# Designing a nanobody against the enamine deaminase RidA

Target, RidA: MTISRSNPEGLHATPGYHHVTVVPAGRTAYLAGQCPLDPSGDLVGAGDLVLQVDQVVANTLVTLRSVGAGPEHVVRTVIYVASADRSALVSAWQRLTASPLSAAFSTASTLVGVAQLGYPGQLVELDVTAVLPD

Starting nanobody, numbered sequentially rather than by an antibody scheme: DVQLVESGGGLVQPGGSLRLSCAASESISKNDYLAWYRQGPGEQRELVAVILPDGEPYYADSVKGRFTISRDNAKNMVYLLMSNLRPEDTAVYYCNRNFGSPWGQGTQVTVSS

Structure prediction before any mutation:
Amino acid sequence: MTISRSNPEGLHATPGYHHVTVVPAGRTAYLAGQCPLDPSGDLVGAGDLVLQVDQVVANTLVTLRSVGAGPEHVVRTVIYVASADRSALVSAWQRLTASPLSAAFSTASTLVGVAQLGYPGQLVELDVTAVLPD
Amino acid sequence: DVQLVESGGGLVQPGGSLRLSCAASESISKNDYLAWYRQGPGEQRELVAVILPDGEPYYADSVKGRFTISRDNAKNMVYLLMSNLRPEDTAVYYCNRNFGSPWGQGTQVTVSS
Repeated sequence: MTISRSNPEGLHATPGYHHVTVVPAGRTAYLAGQCPLDPSGDLVGAGDLVLQVDQVVANTLVTLRSVGAGPEHVVRTVIYVASADRSALVSAWQRLTASPLSAAFSTASTLVGVAQLGYPGQLVELDVTAVLPD
Repeated sequence: DVQLVESGGGLVQPGGSLRLSCAASESISKNDYLAWYRQGPGEQRELVAVILPDGEPYYADSVKGRFTISRDNAKNMVYLLMSNLRPEDTAVYYCNRNFGSPWGQGTQVTVSS
């Protein structure tokens, strides 16, 4: 039961993600969008995208761990950044791929800028799907 | 509030080892995330290690296999054991709790080439 990740010929080179991720049948975990809130529910890093990414990384690691998964079991990410500035998107990607969650971003991934996220002051949110090991 | 005091930095040769310590002024809760960051000259702080409440550690690729984070809640201590050090590990190292404020002064690690 093996997750496969590939980049078909004829597609552009990527900065670390794979164009296609194929998963076998099995149990799938759909994580709620991970937000930069500490365990008390308070926003971390108001006005600071990089600190918010760090908190989202930690929260995602906790959530994956709770179902017995790790970054290597992630099969899909969607990265939301509340900014119209493409440089913020690049910063979020670079921070995520350099983080302890880095293995999660070799999978099929989408990076998008949005006008707003759900919590006041929230600059980043991470939507993760993982397959559970047996 | 919670103050964090880093220590154990110094000058080492490439391939050497150091053990960094971080003392917290308040009890470290079993629910706390504990982390080590580093910041090179003119760079942003890099998150290099995090240890989850259950004791499970995760590392940035740049240090995986060489650094070990650990926690001792009874002593309110966080540690970073650094081995096989490289010149690019030169930075001020900071510990952090729950990714919040305040930050300590950090401890300088210099790996001479």

All structures and binding outcomes here are computer predictions, not measurements.

## The CDR1 and CDR2 face

What happens with Tyr33Asn in CDR1, plus Tyr58Arg and Tyr59Val in CDR2?

Result: The design ranks far worse than its parent sequence, the best design so far, and cannot be placed reliably on RidA. In the parent, Tyr33 lies against target Pro39, Ala58 and Val62 and hydrogen-bonds to target Asn59. Binder Tyr58 covers target Leu61 and Pro71, while binder Tyr59 only grazes the target. Trading rings for polar side chains on these nonpolar patches is a plausible cause, though the replacements cannot be judged separately.

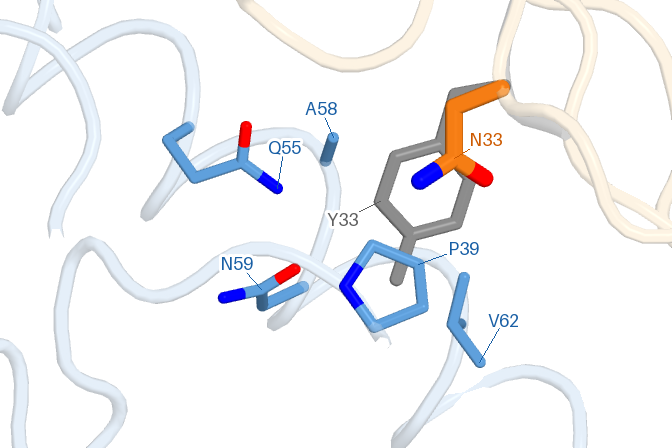
Tyr33Asn overlaid on the parent's pose near target Pro39, Ala58, Asn59 and Val62, with the old side chain gray, the new one orange and target residues blue. The close-ups each come from a single predicted structure, whose polar contacts are dashed; a bond that most other predictions lack is treated as absent in the text.

What does Val50Gly in CDR2 do on its own?

Result: Predicted binding is far weaker, and no dependable pose emerges. The binder's Val50 rests on Pro100 in a target loop. Glycine has no side chain to fill that space, so it probably leaves a gap and may loosen the binder's own strand.

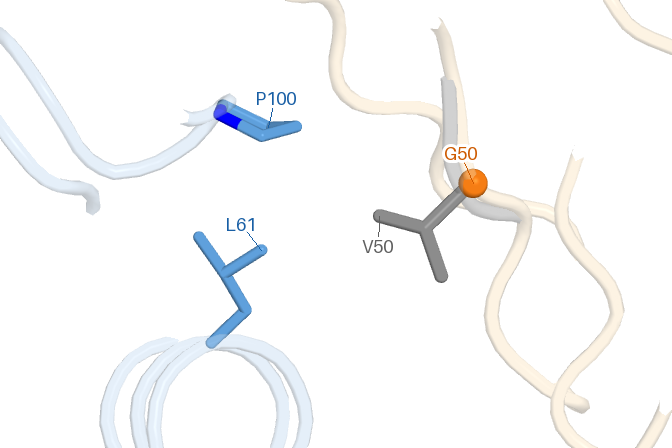
Val50Gly overlaid on the parent's pose, with target Leu61 and Pro100.

## CDR3 and the neighboring loops

How does Phe99Gly in CDR3 fare?

Result: It ranks better and becomes the parent sequence. The phenylalanine lay against Asp54, Gln55 and Ala58 on a target helix, whereas glycine merely brushes target Val44 and Gln55. Framework Tyr37 also loses its hydrogen bond to target Asp54. Lost contacts do not explain a gain, but a bulky ring may sit awkwardly on this partly polar surface, or glycine may let the loop relax.

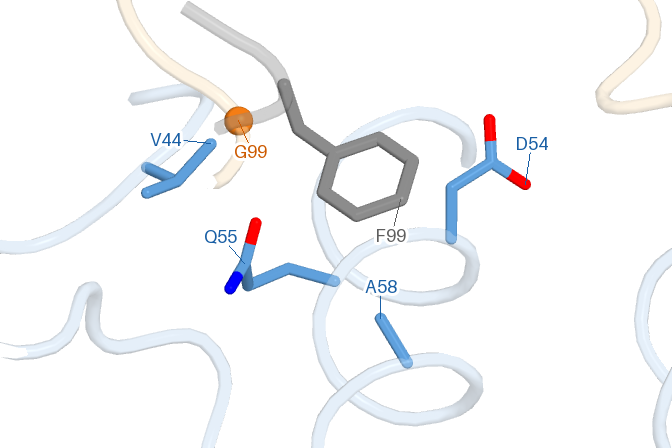
Phe99Gly beside target Val44, Asp54, Gln55 and Ala58.

What follows from pairing Tyr33Trp with Tyr58Lys?

Result: The pair ranks far worse, with the binder's position left uncertain. Parent Tyr33 now hydrogen-bonds to target Gln55 and Asn59 while touching target Ala58 and Val62. Tryptophan may be too wide for that spot, and lysine would put a charge where the binder's other tyrosine meets target Leu61 and Pro71. Either could be responsible.

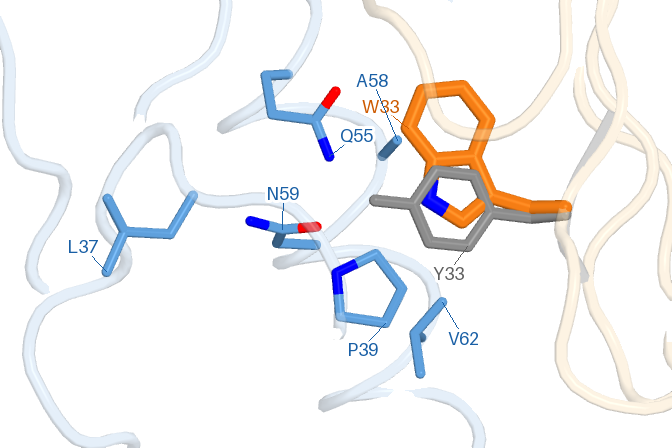
Tyr33Trp overlaid on the parent's pose, near target Gln55, Ala58, Asn59 and Val62.

What is the effect of Leu52Tyr in CDR2?

Result: This single replacement makes predicted binding far weaker and leaves no convincing complex. Binder Leu52 nestles against Leu61, Val62 and Arg65 on a target helix. A long, rigid ring with a polar tip probably cannot fit where the compact leucine does.

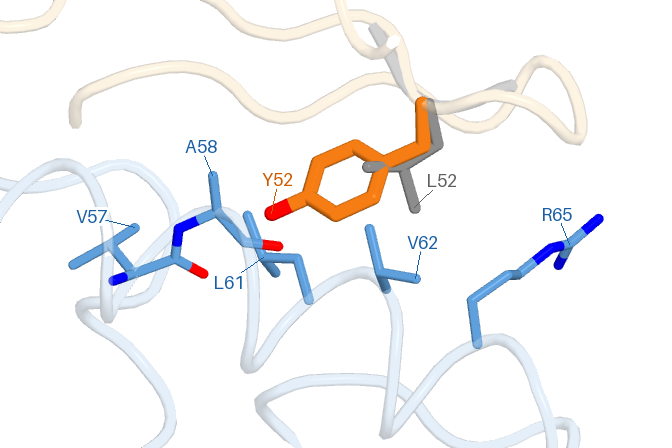
Leu52Tyr overlaid on the parent's pose, with target Leu61, Val62 and Arg65.

How do Tyr33Ser, Tyr58Met and Gly99Ile work together?

Result: The ranking is far worse, and the model finds no trustworthy arrangement. Serine is probably too short to stand in for the binder's Tyr33 at target Ala58 and Val62. Methionine offers target Leu61 and Pro71 a flexible chain instead of a flat ring, and isoleucine returns bulk to CDR3 near target Gln55. Their individual effects are unknown.

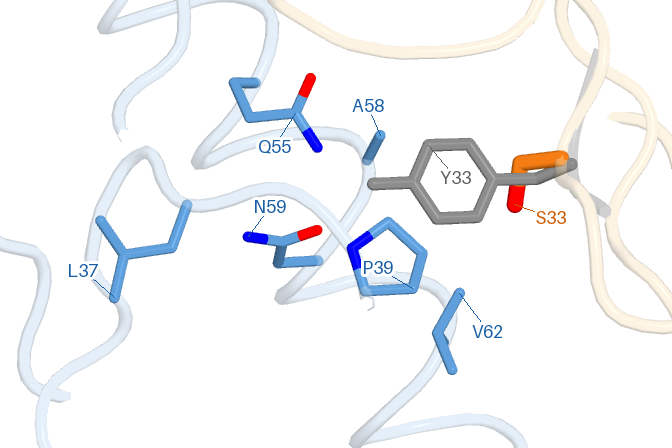
Tyr33Ser overlaid on the parent's pose, near target Gln55, Ala58, Asn59 and Val62.

## Around the binder's Tyr58

What about Leu52Ile and Tyr58Leu, with Asn98Gly in CDR3?

Result: Predicted binding is far weaker, with no settled pose. Both CDR2 positions stay nonpolar but change shape beside target Leu61, which the parent touches with both side chains. Glycine also removes the asparagine that meets target Pro39. Being nonpolar may not be enough in CDR2, although the CDR3 replacement clouds that inference.

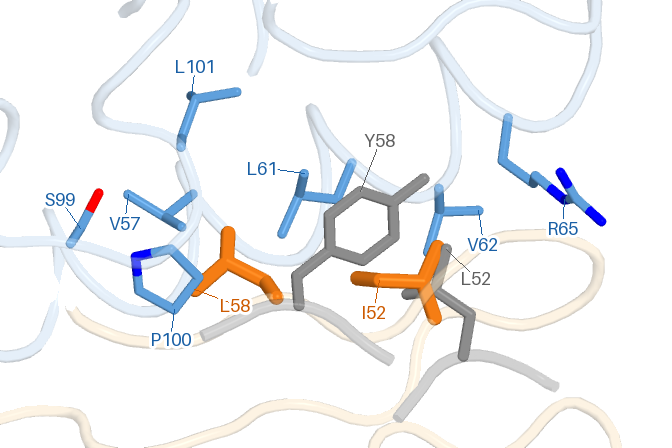
Tyr58Leu and Leu52Ile overlaid on the parent's pose, with target Leu61, Val62, Arg65 and Pro100.

What do Tyr33Asn and Tyr58Arg do when binder Tyr59 is left alone?

Result: This design ranks far worse and cannot be docked with confidence. The pair thus does harm without Tyr59Val, at least in the current parent. The likely cost is the loss of nonpolar cover over target Ala58 and Val62, over target Leu61 and Pro71, or both.

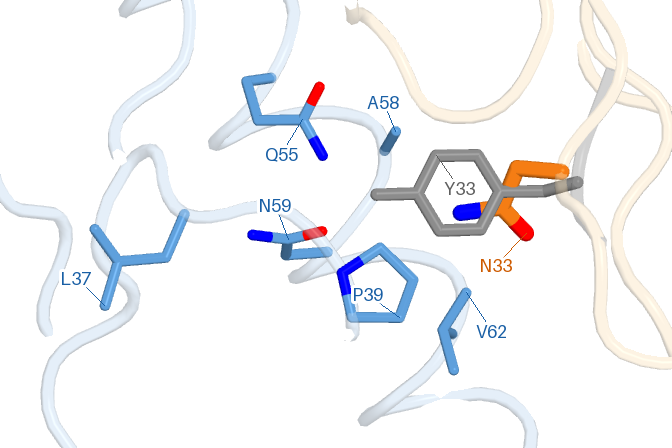
Tyr33Asn overlaid on the parent's pose, beside target Pro39, Gln55, Ala58 and Val62.

How does Tyr58Leu fare alongside Tyr59Lys?

Result: Predicted binding becomes far weaker, and the pose is unreliable. The binder's Tyr59 only skims target Ser99 and Pro100, so suspicion falls more on losing the neighboring ring from target Leu61 and Pro71. An effect of lysine on the binder's own structure remains possible.

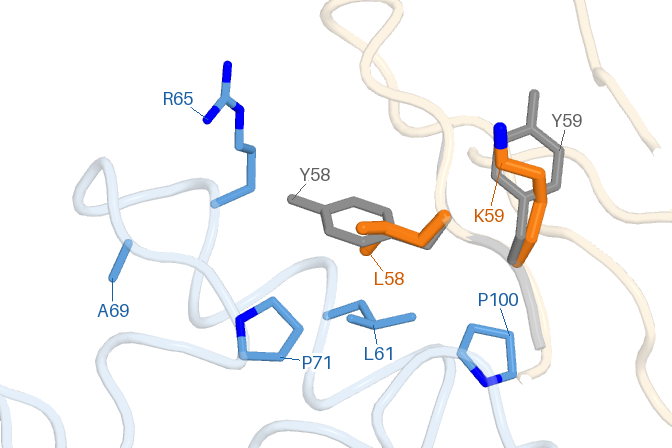
Tyr58Leu and Tyr59Lys, with target Leu61, Arg65, Pro71 and Pro100.

## The CDR3 glycine and the CDR2 loop

What comes of combining Leu52Met with Gly99Trp?

Result: The combination ranks far worse and yields no credible pose. Methionine replaces the branched leucine against target Leu61, Val62 and Arg65. Tryptophan puts the largest side chain where glycine just reaches target Val44 and Gln55. Crowding in CDR3 is plausible, but methionine may contribute.

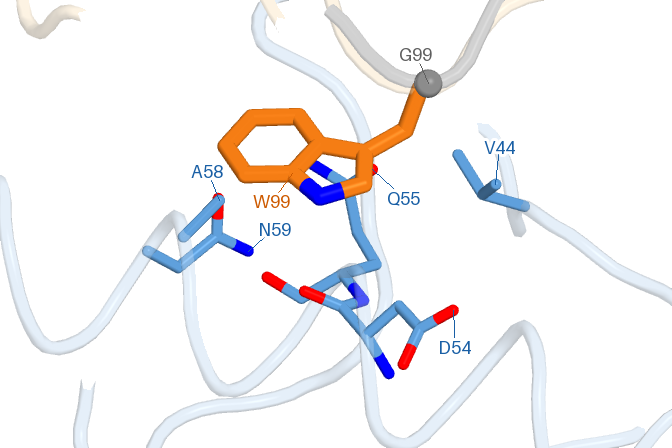
Gly99Trp overlaid on the parent's pose, near target Val44, Asp54, Gln55 and Ala58.

And Gly99Tyr by itself?

Result: Predicted binding is far weaker, with no well-defined placement. Here one replacement accounts for the loss, supporting the idea that a ring is unwelcome near target Val44 and Gln55. The starting phenylalanine did allow a pose, so tyrosine's added hydroxyl may worsen an already tight fit.

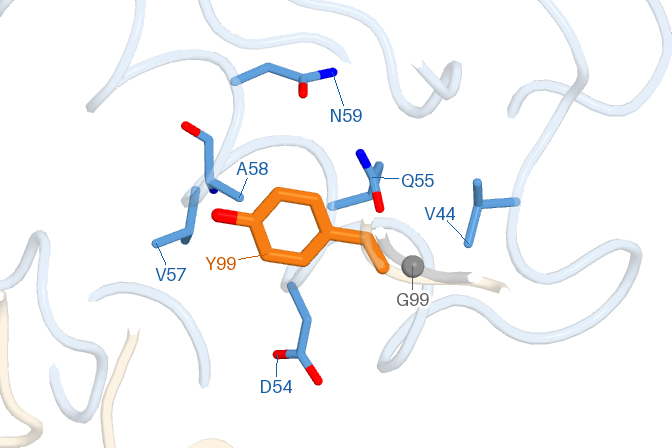
Gly99Tyr overlaid on the parent's pose, near target Val44, Asp54, Gln55 and Ala58.

What do Asp54Glu and Tyr58Trp do in CDR2?

Result: They rank far worse, and the model cannot settle on a complex. The binder's Asp54 forms a salt bridge with target Arg65, and glutamate keeps the charge but extends its reach. Tryptophan enlarges the ring facing target Leu61 and Pro71. Both preserve the general chemistry, so size or geometry at either site may be the problem.

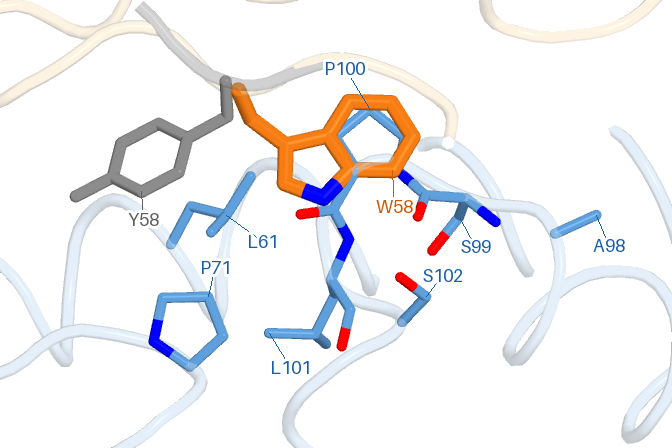
Tyr58Trp overlaid on the parent's pose, with target Leu61, Pro71 and Pro100.

## In and around the binding loops

What happens with Leu34Met in CDR1 and Pro57Gly in CDR2?

Result: Predicted binding is stronger, and both replacements pass into the parent sequence. Neither position touches RidA consistently, before or after. Elsewhere, framework Gln44 gains a hydrogen bond to target Asp48, the backbone of binder Leu47 bonds to target Asp54, and the backbones of binder Asp61 and target Ala98 pair up. Binder Tyr33 loses its bond to target Asn59, and binder Glu56 its salt bridge to target Arg65. Altered core packing or loop flexibility may reseat the nanobody, but neither replacement can be credited alone.

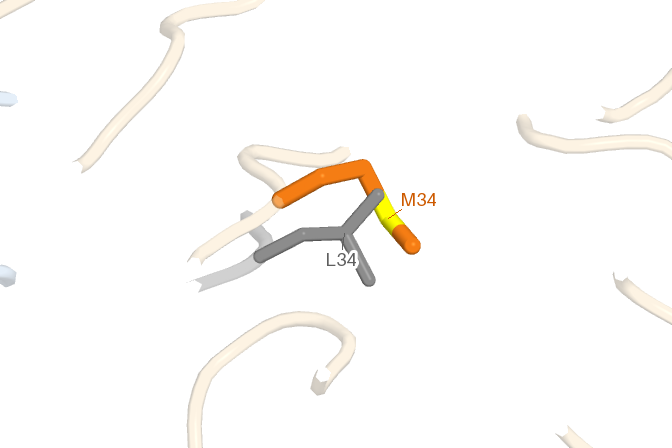
Leu34Met, with no target residue near enough to be drawn.

How do Lys30Ser in CDR1 and Asn98Val in CDR3 compare with the parent?

Result: The ranking is about the same, so the parent stays. Binder position 30 remains clear of RidA. Binder Asn98 touched target Pro39 and made a backbone hydrogen bond to target Gln55, while valine lies against target Asp54, Gln55 and Ala58. Binder Tyr33 switches its bond from target Gln55 to Asn59, and the binder's Glu56 salt bridge returns, but the bonds from binder Gln44 and Leu47 disappear. Gains and losses may roughly cancel.

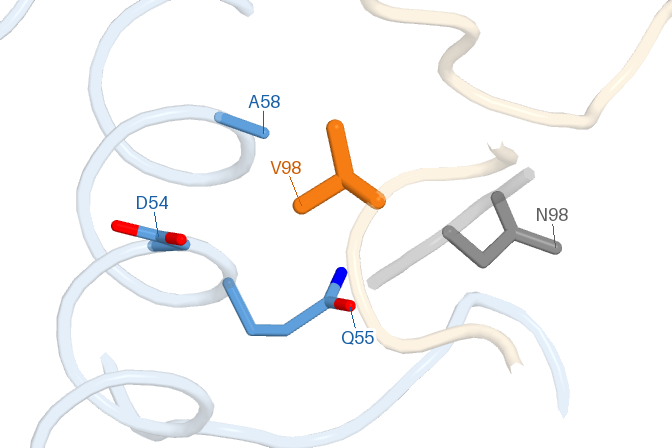
Asn98Val, with the parent overlaid on the new pose, beside target Asp54, Gln55 and Ala58.

What is the effect of Tyr33Asp, Tyr59Ile and Gly99Lys?

Result: The design ranks far worse. Aspartate scarcely reaches target Ala58, giving up the tyrosine's contact with target Val62 and its bond to target Gln55. Isoleucine grazes target Pro100, and lysine leans on target Pro39. Binder Tyr37 and Glu56 regain their polar contacts, while binder Gln44 and Leu47 lose their hydrogen bonds. A short, charged residue facing a nonpolar patch is a likely culprit, though it is not tested alone.

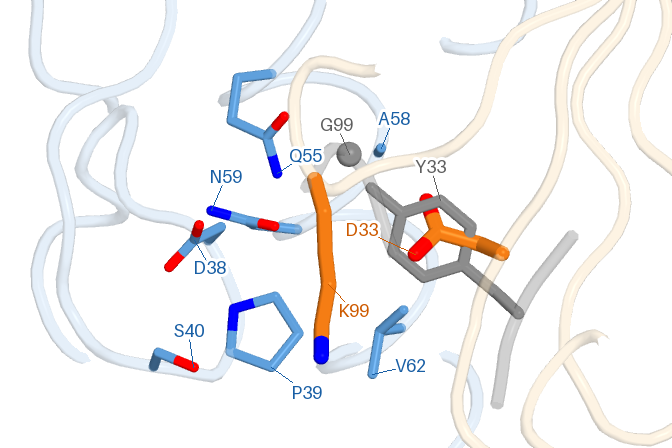
Tyr33Asp and Gly99Lys, with target Pro39, Gln55, Ala58 and Val62.

What about Leu52Val with Tyr59Arg, both in CDR2?

Result: Predicted binding is far weaker, and no reliable pose remains. Valine is shorter than leucine and may fall short of target Leu61, Val62 and Arg65. Arginine adds a charge where tyrosine lightly touched target Ser99 and Pro100, and could share the blame.

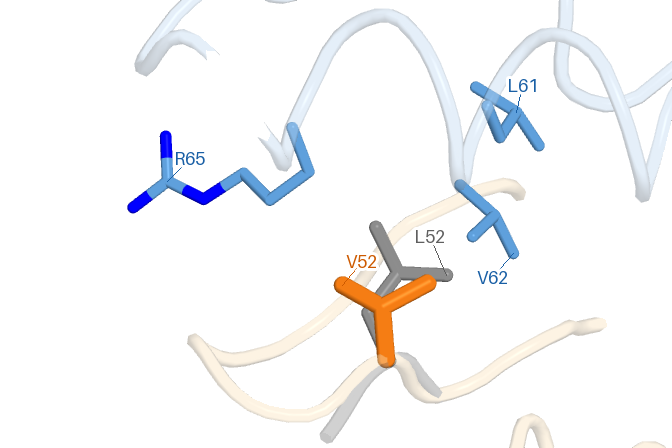
Leu52Val overlaid on the parent's pose, with target Leu61, Val62 and Arg65.

How does the pair Tyr33Ile and Tyr58Phe fare?

Result: Predicted binding is essentially unchanged, and the parent is kept. Isoleucine holds on to target Ala58 and Val62 without the tyrosine's bond to target Gln55. Phenylalanine still covers target Leu61 and Pro71, exchanging target Pro100 for Arg65. Binder Asn98 gains a bond to target Gln55, while binder Gln44 and Leu47 lose their hydrogen bonds. Neither hydroxyl appears essential, which suggests that well-fitting nonpolar surface matters more at these sites.

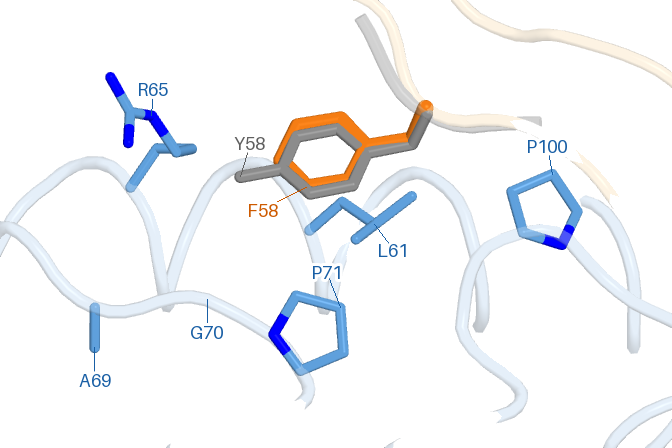
Tyr58Phe, with target Leu61, Arg65, Pro71 and Pro100.

What follows from Pro53Ser in CDR2, with Asn98Val and Ser101Lys in CDR3?

Result: This design ranks far better and becomes the parent sequence. Binder Val98 lies against Leu51, Asp54 and Gln55 on a target helix, replacing the asparagine's contact with target Pro39 and backbone bond to target Gln55. Binder Tyr37 again hydrogen-bonds to target Asp54, and binder Val50 meets target Pro100, while the bonds that arrived with Leu34Met and Pro57Gly vanish. Binder positions 53 and 101 make no lasting contact. Since Asn98Val brought no gain alongside Lys30Ser, the other replacements may help by reshaping the loops, but the contacts do not settle this.

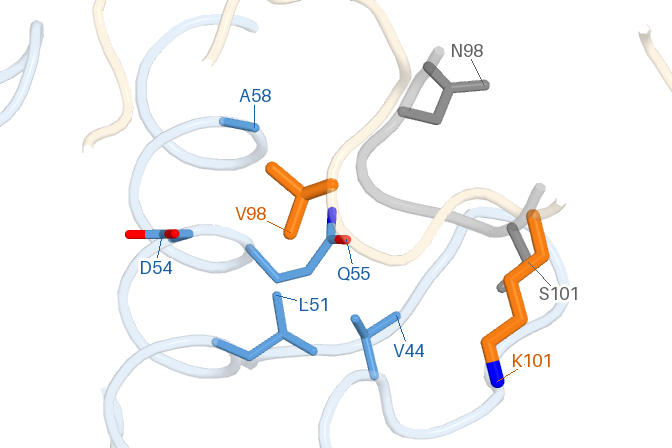
Asn98Val and Ser101Lys, with the parent overlaid on the new pose, near target Leu51, Asp54 and Gln55.

## The whole interface

Which design is best overall?

The last one ranks far better than the start and has a confidently predicted interface. It carries Leu34Met, Pro53Ser, Pro57Gly, Asn98Val, Phe99Gly and Ser101Lys.

Final sequence: DVQLVESGGGLVQPGGSLRLSCAASESISKNDYMAWYRQGPGEQRELVAVILSDGEGYYADSVKGRFTISRDNAKNMVYLLMSNLRPEDTAVYYCNRVGGKPWGQGTQVTVSS

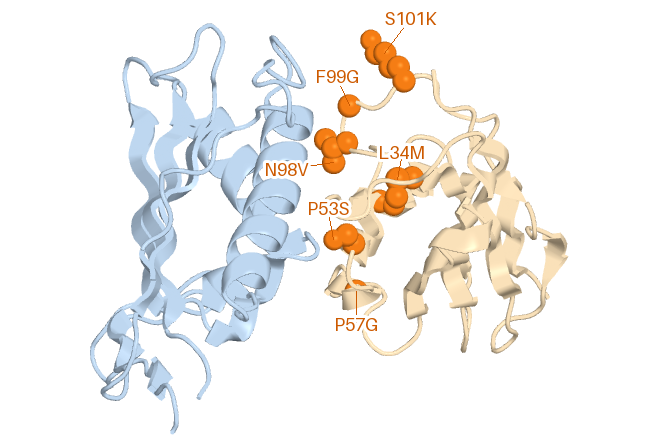
The final complex, with RidA pale blue, the nanobody pale orange and side chains that differ from the start as orange spheres.

What does RidA want from a binder?

The predictions favor closely fitted nonpolar side chains over target Ala58, Leu61, Val62, Pro71 and Pro100. On the binder, that means valine at 50, leucine at 52, and tyrosine at both 33 and 58, with isoleucine at 33 and phenylalanine at 58 tolerated as a pair. In CDR3, the best model has valine at 98 against target Leu51, Asp54 and Gln55, followed by glycine.

Around this core, the favored design keeps binder Asp54 and Glu56 as acidic partners for target Arg65. The framework contributes too: Tyr37 hydrogen-bonds to target Asp54, Arg45 to target Arg95 through a backbone bond, and Asp61 to target Ser102, while Leu47 and Gln44 add packing.

The predictions most clearly disfavor glycine at binder position 50 and tyrosine at 52 or 99. Designs with small polar or charged residues at 33, anything but tyrosine or phenylalanine at 58, or any replacement at 52 or 59 also rank far worse, though nearly all of that evidence comes from combinations. Positions that do not touch RidA are worth varying, since two of the improved designs include such replacements.